# Design review: a nanobody against an archaeal peptidylprolyl isomerase

The starting design is a 123-residue nanobody that meets its target, an archaeal peptidylprolyl isomerase, with all three CDR loops.

Target: MPMRIPGRYAHARHILVGSKSEAQAILNEITNARKPLRMFKKMARDYSKCPTAEKKGDLGEFHERQMDPAFSRQVWAQELESCDCFIKTRFGFHLIWVHSRDD

Starting design: EVQLVESGGGLVQAGGSLRLFCAASGFTVSDYPMSWLRQAPGKRREWVALITPSGLTFYADSVKDRFTISRDNAKNTVSLQMNSLKPEDTAIYFCARAQNMFPGSSELDYKYWGQGTQVTVSS

Backbone model:
């Protein structure tokens, strides 16, 4: 009898850095790349300060309440399979790539 | 009523191993991110390891490749296998239910805590 916690789930990756200038530089690399997801994964592995860097930023599937509220709002607001901005949380600056989510 | 109870701590010589256990009641451990944290005497609490609902695991740099977090869903427990222990690993170890998947040591990052289990590594 598998049960999921009520609410919405998503699968996403992120890159966490300590400064706005680092986040902007990484965003520029992703935006200009021929294969943006591949570049996102490379930037996550090479530059993210979060332990998820080891998995190229992969957070796996998560419930909307399992993340910082600002992070979750962005996951449910931004376009799937793209990255055109970064956001700030108390952990630093995040670039986010959303693979899938419940509406 | 949510409860978390740690066990398995003790005194061990440097280079040794210990396995910690966290028994959870009042919720299913696979539904929430679960963390181990530790606090050495006179130090701030630090994050050690996290396991996500989907089973991904993450570690602080200081314990990477020496510690392994795991989950036993049938027993509703989380474990921390600690190998190649060093004197600097000496601390009270806490199991906690996380509110998000980012590593943090703030009280705001965790809703429920265990009482802790002491690990002492002697040289």
């Amino acid at each position: 009898m598998p049960m999921r916690i009520p609410g919405r789930y998503a699968h996403a990756r992120h890159i966490l850095v300590g400064s706005k200038s680092e986040a902007q530089a990484i965003l520029n690399e992703i935006t200009n790349a021929r294969k943006p997801l591949r570049m996102f994964k490379k930037m996550a592995r090479d530059y993210s300060k979060c332990p998820t860097a080891e998995k190229k930023g992969d957070l796996g599937e998560f419930h909307e309440r399992q993340m910082d509220p600002a992070f979750s709002r962005q996951v449910w607001a931004q376009e799937l399979e793209s990255c055109d901005c970064f956001i700030k949380t108390r952990f630093g600056f995040h670039l986010i790539w959303v693979h899938s989510r419940d509406d | 009523e949510v409860q978390l109870v740690e066990s398995g701590g003790g005194l061990v010589q440097a280079g040794g191993s210990l396995r910690l256990f966290c028994a959870a009641s009042g919720f299913t451990v696979s539904d929430y991110p679960m963390s181990w944290l530790r606090q050495a005497p006179g130090k701030r609490r630090e994050w050690v390891a996290l396991i996500t609902p989907s089973g991904l695991t993450f570690y602080a740099d200081s314990v990477k490749d020496r510690f392994t977090i795991s989950r036993d869903n049938a027993k509703n427990t989380v474990s921390l296998q600690m190998n190649s222990l060093k004197p600097e690993d000496t601390a009270i170890y806490f199991c906690a239910r996380a509110q998000n998947m980012f590593p943090g040591s703030s009280e705001l990052d965790y809703k429920y805590w265990g009482q802790g289990t002491q690990v002492t590594v002697s040289s």

Numbering is sequential along each chain, with no antibody scheme. All structures and binding outcomes here are model predictions, and none comes from an assay.

CDR3 supplies the core. Its Phe102 sits among target His14, Met67, Phe71, Phe91 and His94, its Met101 pairs backbones with target Gln66, and its Asp109 forms a salt bridge with target Arg90. CDR1 lies against target Ile5 and Gln66, while CDR2 covers target Pro51, Thr52, Lys55 and Leu59. Each round makes substitutions in the parent sequence, the best binder design so far.

## 1. Leu56Trp/Ser106Glu

Binder Leu56 rests on target Leu59, and Ser106 grazes target Arg90. The pair is predicted to be tolerated, without gain, so the parent sequence stays. Trp56 spreads over target Lys55, Asp58, Leu59 and Gly60, while Glu106 still only brushes the arginine. Covering more surface is apparently not enough.

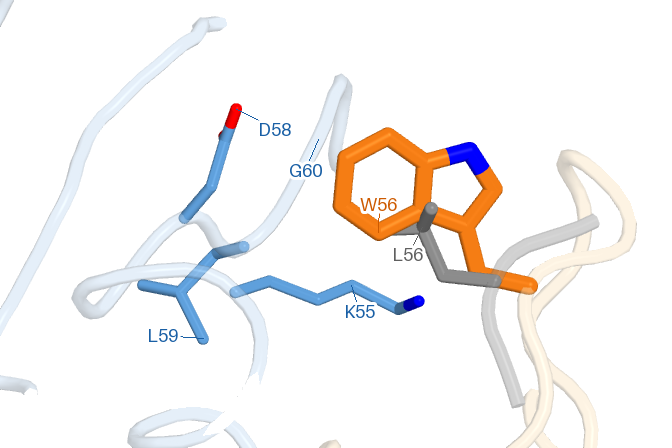
Leu56Trp with target Lys55, Asp58, Leu59 and Gly60, showing the old side chain gray, the new one orange and target residues blue. Only one of the repeated predictions is pictured each time, with dashes for its possible hydrogen bonds; some don't hold up in repeat predictions, and the text doesn't count them.

## 2. Phe58Leu/Met101Ile/Ser106Arg

Binder Phe58 touches target Pro51, Thr52 and Lys55; Met101 lies against target Leu59, Phe62 and Met67; Ser106 skims target Arg90. Computed binding goes up sharply, and this becomes the parent sequence.

Leu58 gives up target Lys55, Ile101 keeps methionine's partners, and Arg106 lies against target Arg90 despite their like charges. Binder Ser54 gains target Glu61, and Phe102 gains target Leu59. The stiffer, branched isoleucine may seat CDR3 better, but this round cannot apportion credit.

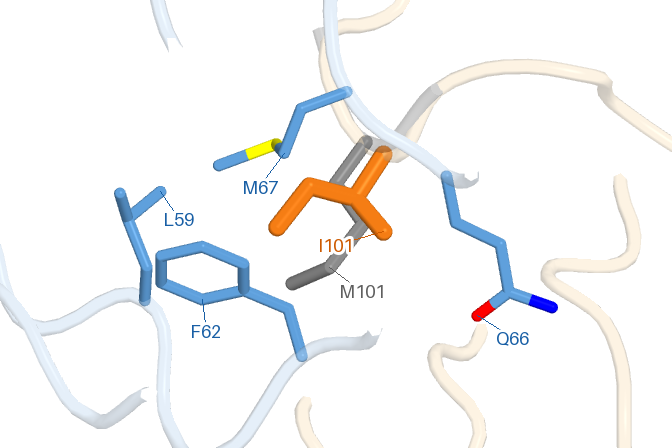
Met101Ile with target Leu59, Phe62, Gln66 and Met67.

## 3. Asp31Glu/Asn100Ser

Binder Asp31 touches target Ile5 and has a backbone hydrogen bond to Gln66; binder Asn100 contacts target Met67. The substitutions are predicted to weaken binding and are dropped. Glu31 adds target Met3, and Ser100 keeps its partner, so the contacts offer no clear explanation.

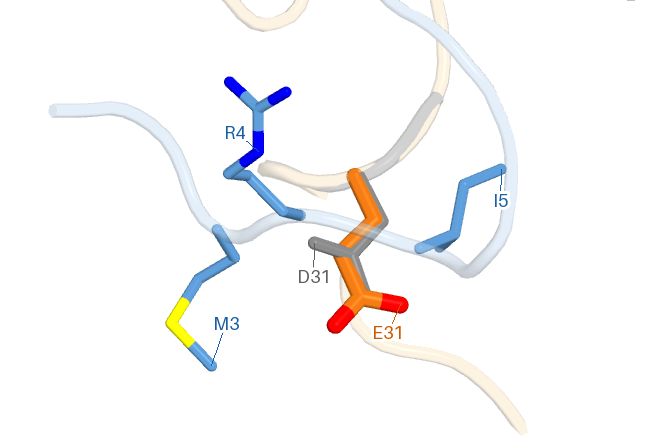
Asp31Glu beside target Met3, Arg4 and Ile5.

## 4. Ser54Tyr/Asn100Phe/Ile101Met

Binder Ser54 meets target Glu61, Asn100 meets target Met67, and Ile101 covers the target's hydrophobic patch of Leu59, Phe62 and Met67. This combination is predicted to destabilize the complex greatly and is set aside. Phe100 extends along target Gln66 through Pro69, but binder Phe102 loses target Leu59. A less well seated core may outweigh the added surface.

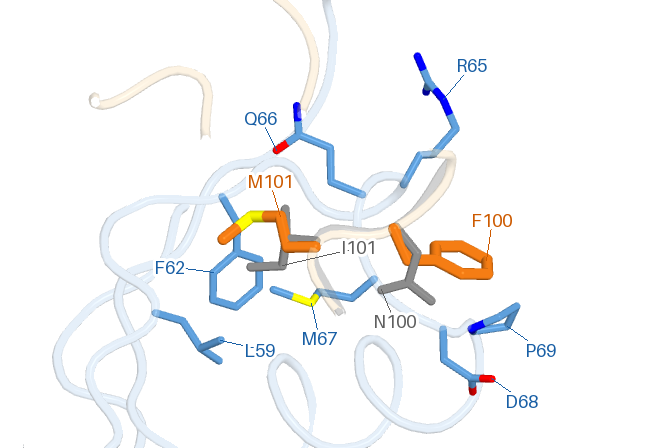
Ile101Met/Asn100Phe with target Leu59, Phe62 and Arg65 through Pro69.

## 5. Asp31Tyr/Gln99Asp/Phe102Ala

Binder Asp31 sits by target Ile5, Gln99 brushes target Arg65 through Met67, and Phe102 fills the aromatic pocket. Computed binding goes down steeply, and the parent sequence stands. The variant has no reliable placement. Alanine would leave the pocket largely empty, a plausible cause, although the other substitutions may contribute.

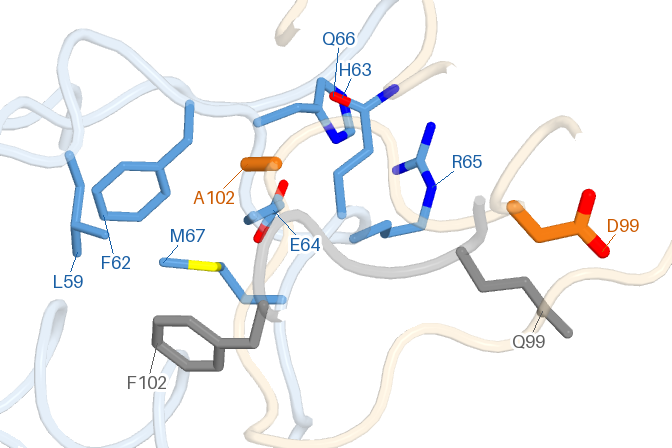
Phe102Ala/Gln99Asp laid onto the earlier pose, near target Leu59 and Phe62 through Met67.

## 6. Asp31Leu

Binder Asp31 holds a charge against hydrophobic target Ile5. Leucine is predicted to strengthen binding and joins the parent sequence. It contacts target Met3 as well as Ile5 and preserves the backbone hydrogen bond. Glutamate also reaches both in round 3, so leucine's nonpolar character probably matters beyond reach alone.

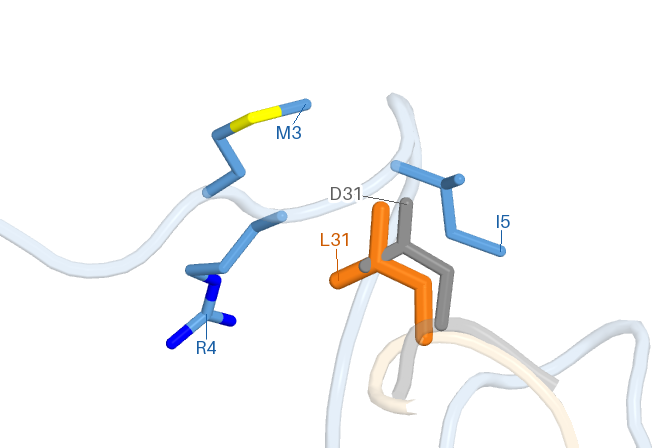
Asp31Leu beside target Met3, Arg4 and Ile5.

## 7. Asn100Tyr/Leu108Glu

Binder Asn100 touches target Met67, whereas Leu108 has no consistent partner on the target. The pair is predicted to be advantageous, and both are carried forward. Tyr100 lies along target Gln66, Met67, Asp68 and Pro69, while Glu108 remains unengaged. The broader packing may help, but an indirect effect of Glu108 on CDR3 is also possible.

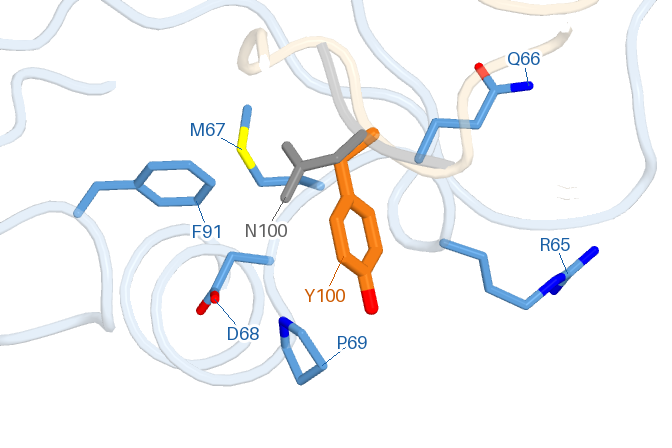
Asn100Tyr with target Arg65 through Pro69 and Phe91.

## 8. Gln99Glu/Tyr100Asp/Phe102Val

Binder Gln99 grazes target Arg65 and Gln66, Tyr100 follows target Gln66 through Pro69, and Phe102 occupies the pocket. The set is predicted to be severely damaging and is discarded. No dependable pose emerges. Valine is hydrophobic but probably too short to replace the ring, though two added charges complicate that reading.

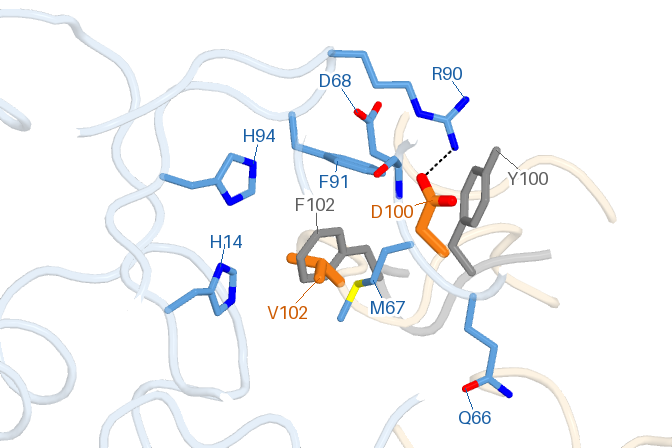
Phe102Val/Tyr100Asp with target His14, Gln66 through Asp68, Arg90, Phe91 and His94.

## 9. Leu31Val/Pro33His

In CDR1, Leu31 contacts target Met3 and Ile5, and Pro33 rests on target Gln66. Computed binding goes far down, so neither substitution is kept. Both new residues retain those partners, and Tyr100 gains target Phe91, but Ile101 loses target Phe62 and its backbone bond to Gln66. The bulkier histidine may disturb that neighboring backbone pairing.

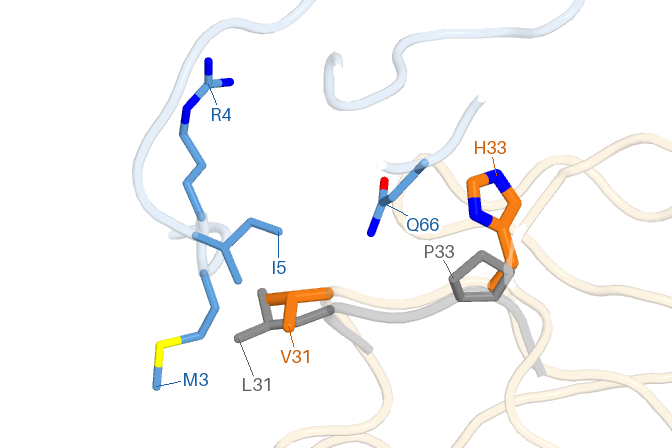
Leu31Val/Pro33His with target Met3, Arg4, Ile5 and Gln66.

## 10. Leu31Ser/Pro33Tyr/Thr57Gln

Binder Leu31 and Pro33 cover target Met3, Ile5 and Gln66, while Thr57 just reaches target Lys55. The substitutions are predicted to weaken binding greatly, leaving the parent sequence in place. The pose is too uncertain to read contacts from. As in round 9, losing leucine's packing or the compact proline could be responsible.

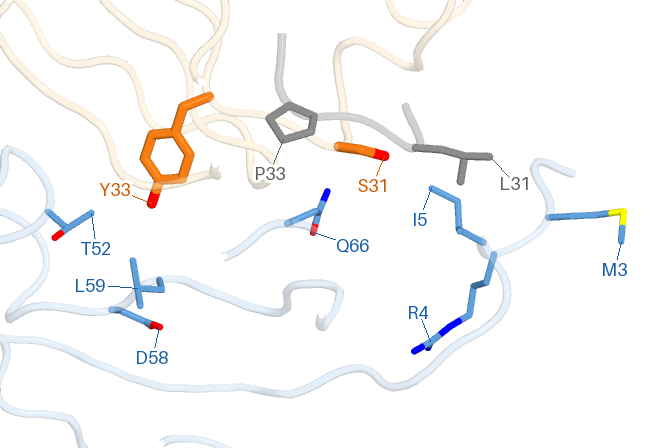
Leu31Ser/Pro33Tyr with target Met3 through Ile5, Thr52, Asp58, Leu59 and Gln66.

## 11. Ser54Tyr/Ile101Met

Binder Ser54 touches target Glu61, and Ile101 sits on the hydrophobic patch. The pair is predicted to destabilize the complex strongly and is dropped. Tyr54 adds target Gly60 and Met101 keeps the patch, yet Phe102 again loses target Leu59. This suggests that residue 101 influences how its neighbor sits.

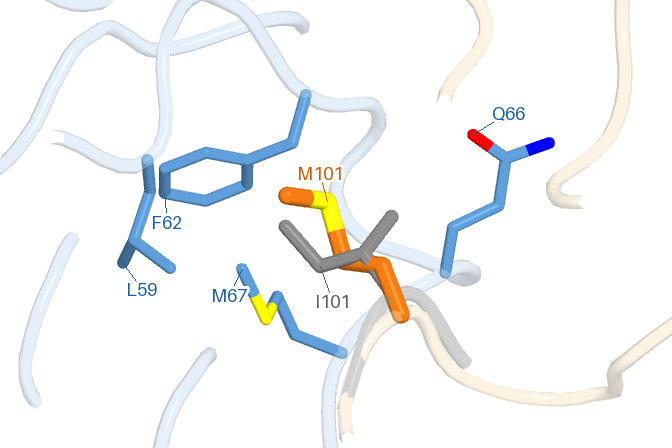
Ile101Met against target Leu59, Phe62, Gln66 and Met67.

## 12. Tyr100Asp

Binder Tyr100 spans target Gln66 through Pro69. With aspartate, computed binding is about level, and tyrosine stays. Asp100 touches only target Gln66 and Met67, so the ring's extra contacts appear dispensable. That weakens the packing explanation for round 7 and points toward the other two substitutions in round 8.

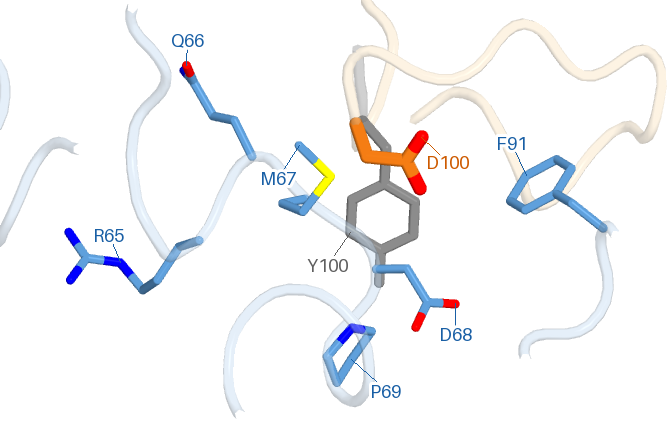
Tyr100Asp with target Arg65 through Pro69 and Phe91.

## 13. Leu31Asp/Thr57Ile/Ile101Met

Binder Leu31 meets target Met3 and Ile5, Thr57 skims target Lys55, and Ile101 covers the patch. Together the substitutions are predicted to be damaging, and none is retained. Ile57 remains marginal, Asp31 loses target Met3, and Phe102 loses target Leu59. The two reversions likely account for the decline.

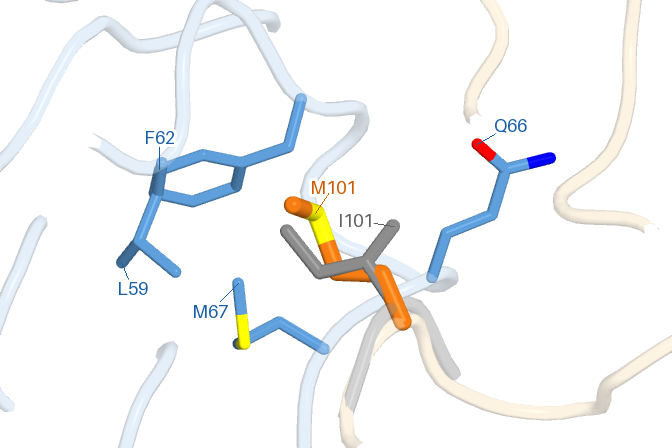
Ile101Met beside target Leu59, Phe62, Gln66 and Met67.

## 14. Leu31Tyr/Leu58Gln/Phe102Asp

Binder Leu31 contacts target Met3 and Ile5, Leu58 lies on target Pro51 and Thr52, and Phe102 fills the pocket. Computed binding goes down sharply, and the parent sequence is unchanged. The nanobody cannot be placed with confidence. Burying a carboxylate among aromatic rings should be costly, although that substitution is not isolated.

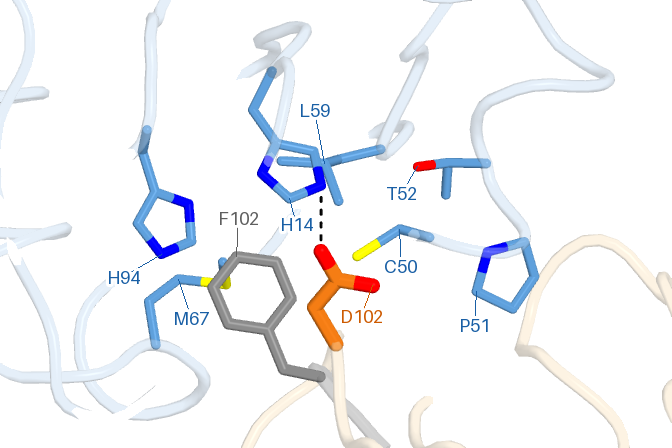
Phe102Asp with target His14, Cys50 through Thr52, Leu59, Met67 and His94.

## 15. Ser54Tyr

Binder Ser54 lies against target Glu61. Tyrosine is predicted to be tolerated, with no clear benefit, so serine remains. The ring keeps the same partner, suggesting spare room here. This implicates Ile101Met in the loss of round 11, at least alongside Tyr54.

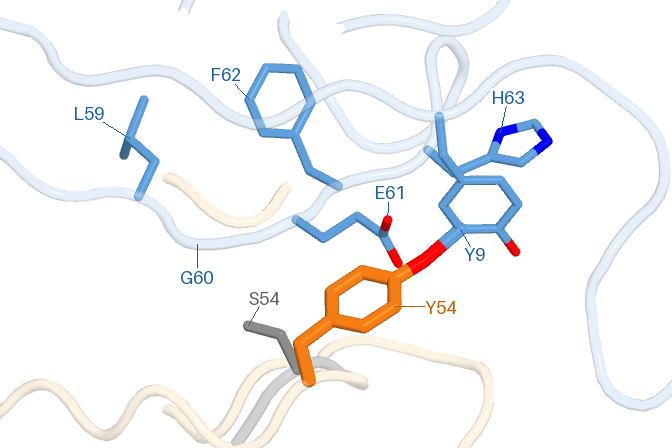
Ser54Tyr near target Tyr9 and Leu59 through His63.

## 16. Leu31Asp/Ser54Tyr/Ile101Pro

Binder Leu31 touches target Met3 and Ile5, Ser54 meets target Glu61, and Ile101 bonds to the backbone of target Gln66. The variant is predicted to weaken binding greatly and is discarded. It adopts a different pose: Asp31 makes a backbone hydrogen bond to target Arg90, Tyr54 moves to target Met67 through Pro69, and Pro101 meets target Phe91. Proline lacks an amide hydrogen and constrains the backbone, which may prevent the original pairing.

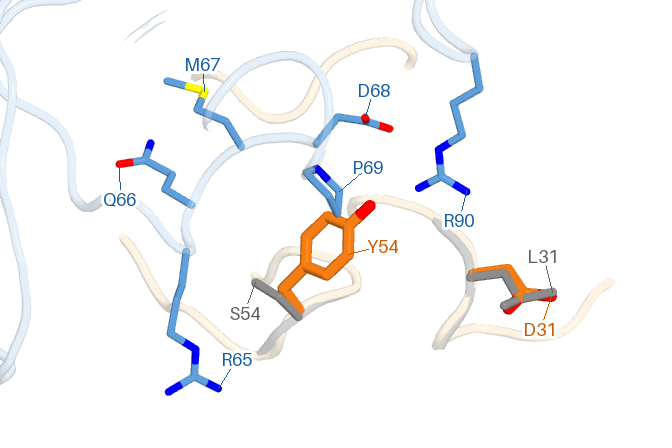
Ser54Tyr/Leu31Asp, with the old binder laid onto the new pose, near target Arg65 through Pro69 and Arg90.

## The best design and what the target favors

The best design comes from round 7 and carries Asp31Leu/Phe58Leu/Asn100Tyr/Met101Ile/Ser106Arg/Leu108Glu. Its computed binding is far above the starting design's, and its interface is modelled with confidence.

Final design: EVQLVESGGGLVQAGGSLRLFCAASGFTVSLYPMSWLRQAPGKRREWVALITPSGLTLYADSVKDRFTISRDNAKNTVSLQMNSLKPEDTAIYFCARAQYIFPGSREEDYKYWGQGTQVTVSS

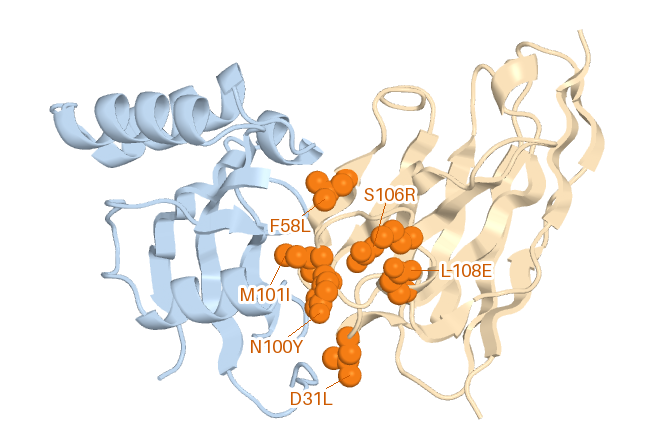
The final complex, with the target pale blue, the binder pale orange and side chains that differ from the start as orange spheres.

The predictions favor a hydrophobic CDR3 core. Binder Phe102 suits the pocket of target His14, Leu59, Met67, Phe71, Phe91 and His94. At binder position 101, isoleucine is preferred over methionine, with the backbone bond to target Gln66 intact. Leucine at binder position 31 suits target Met3 and Ile5 better than aspartate does.

Around this core, binder Trp47, Leu58 and Pro103 meet target Pro51. Binder Lys64 and Asp109 form salt bridges with target Glu54 and Arg90 respectively, though their value is untested. Binder positions 54 and 100 accept quite different side chains, and extra bulk at 56 shows no evident benefit.

The predictions disfavor small or charged residues at binder position 102, proline at 101, and large rings in place of Pro33. Each of these warnings rests on combined substitutions. Overall, they favor preserving the fit of the core over simply adding contacts around it.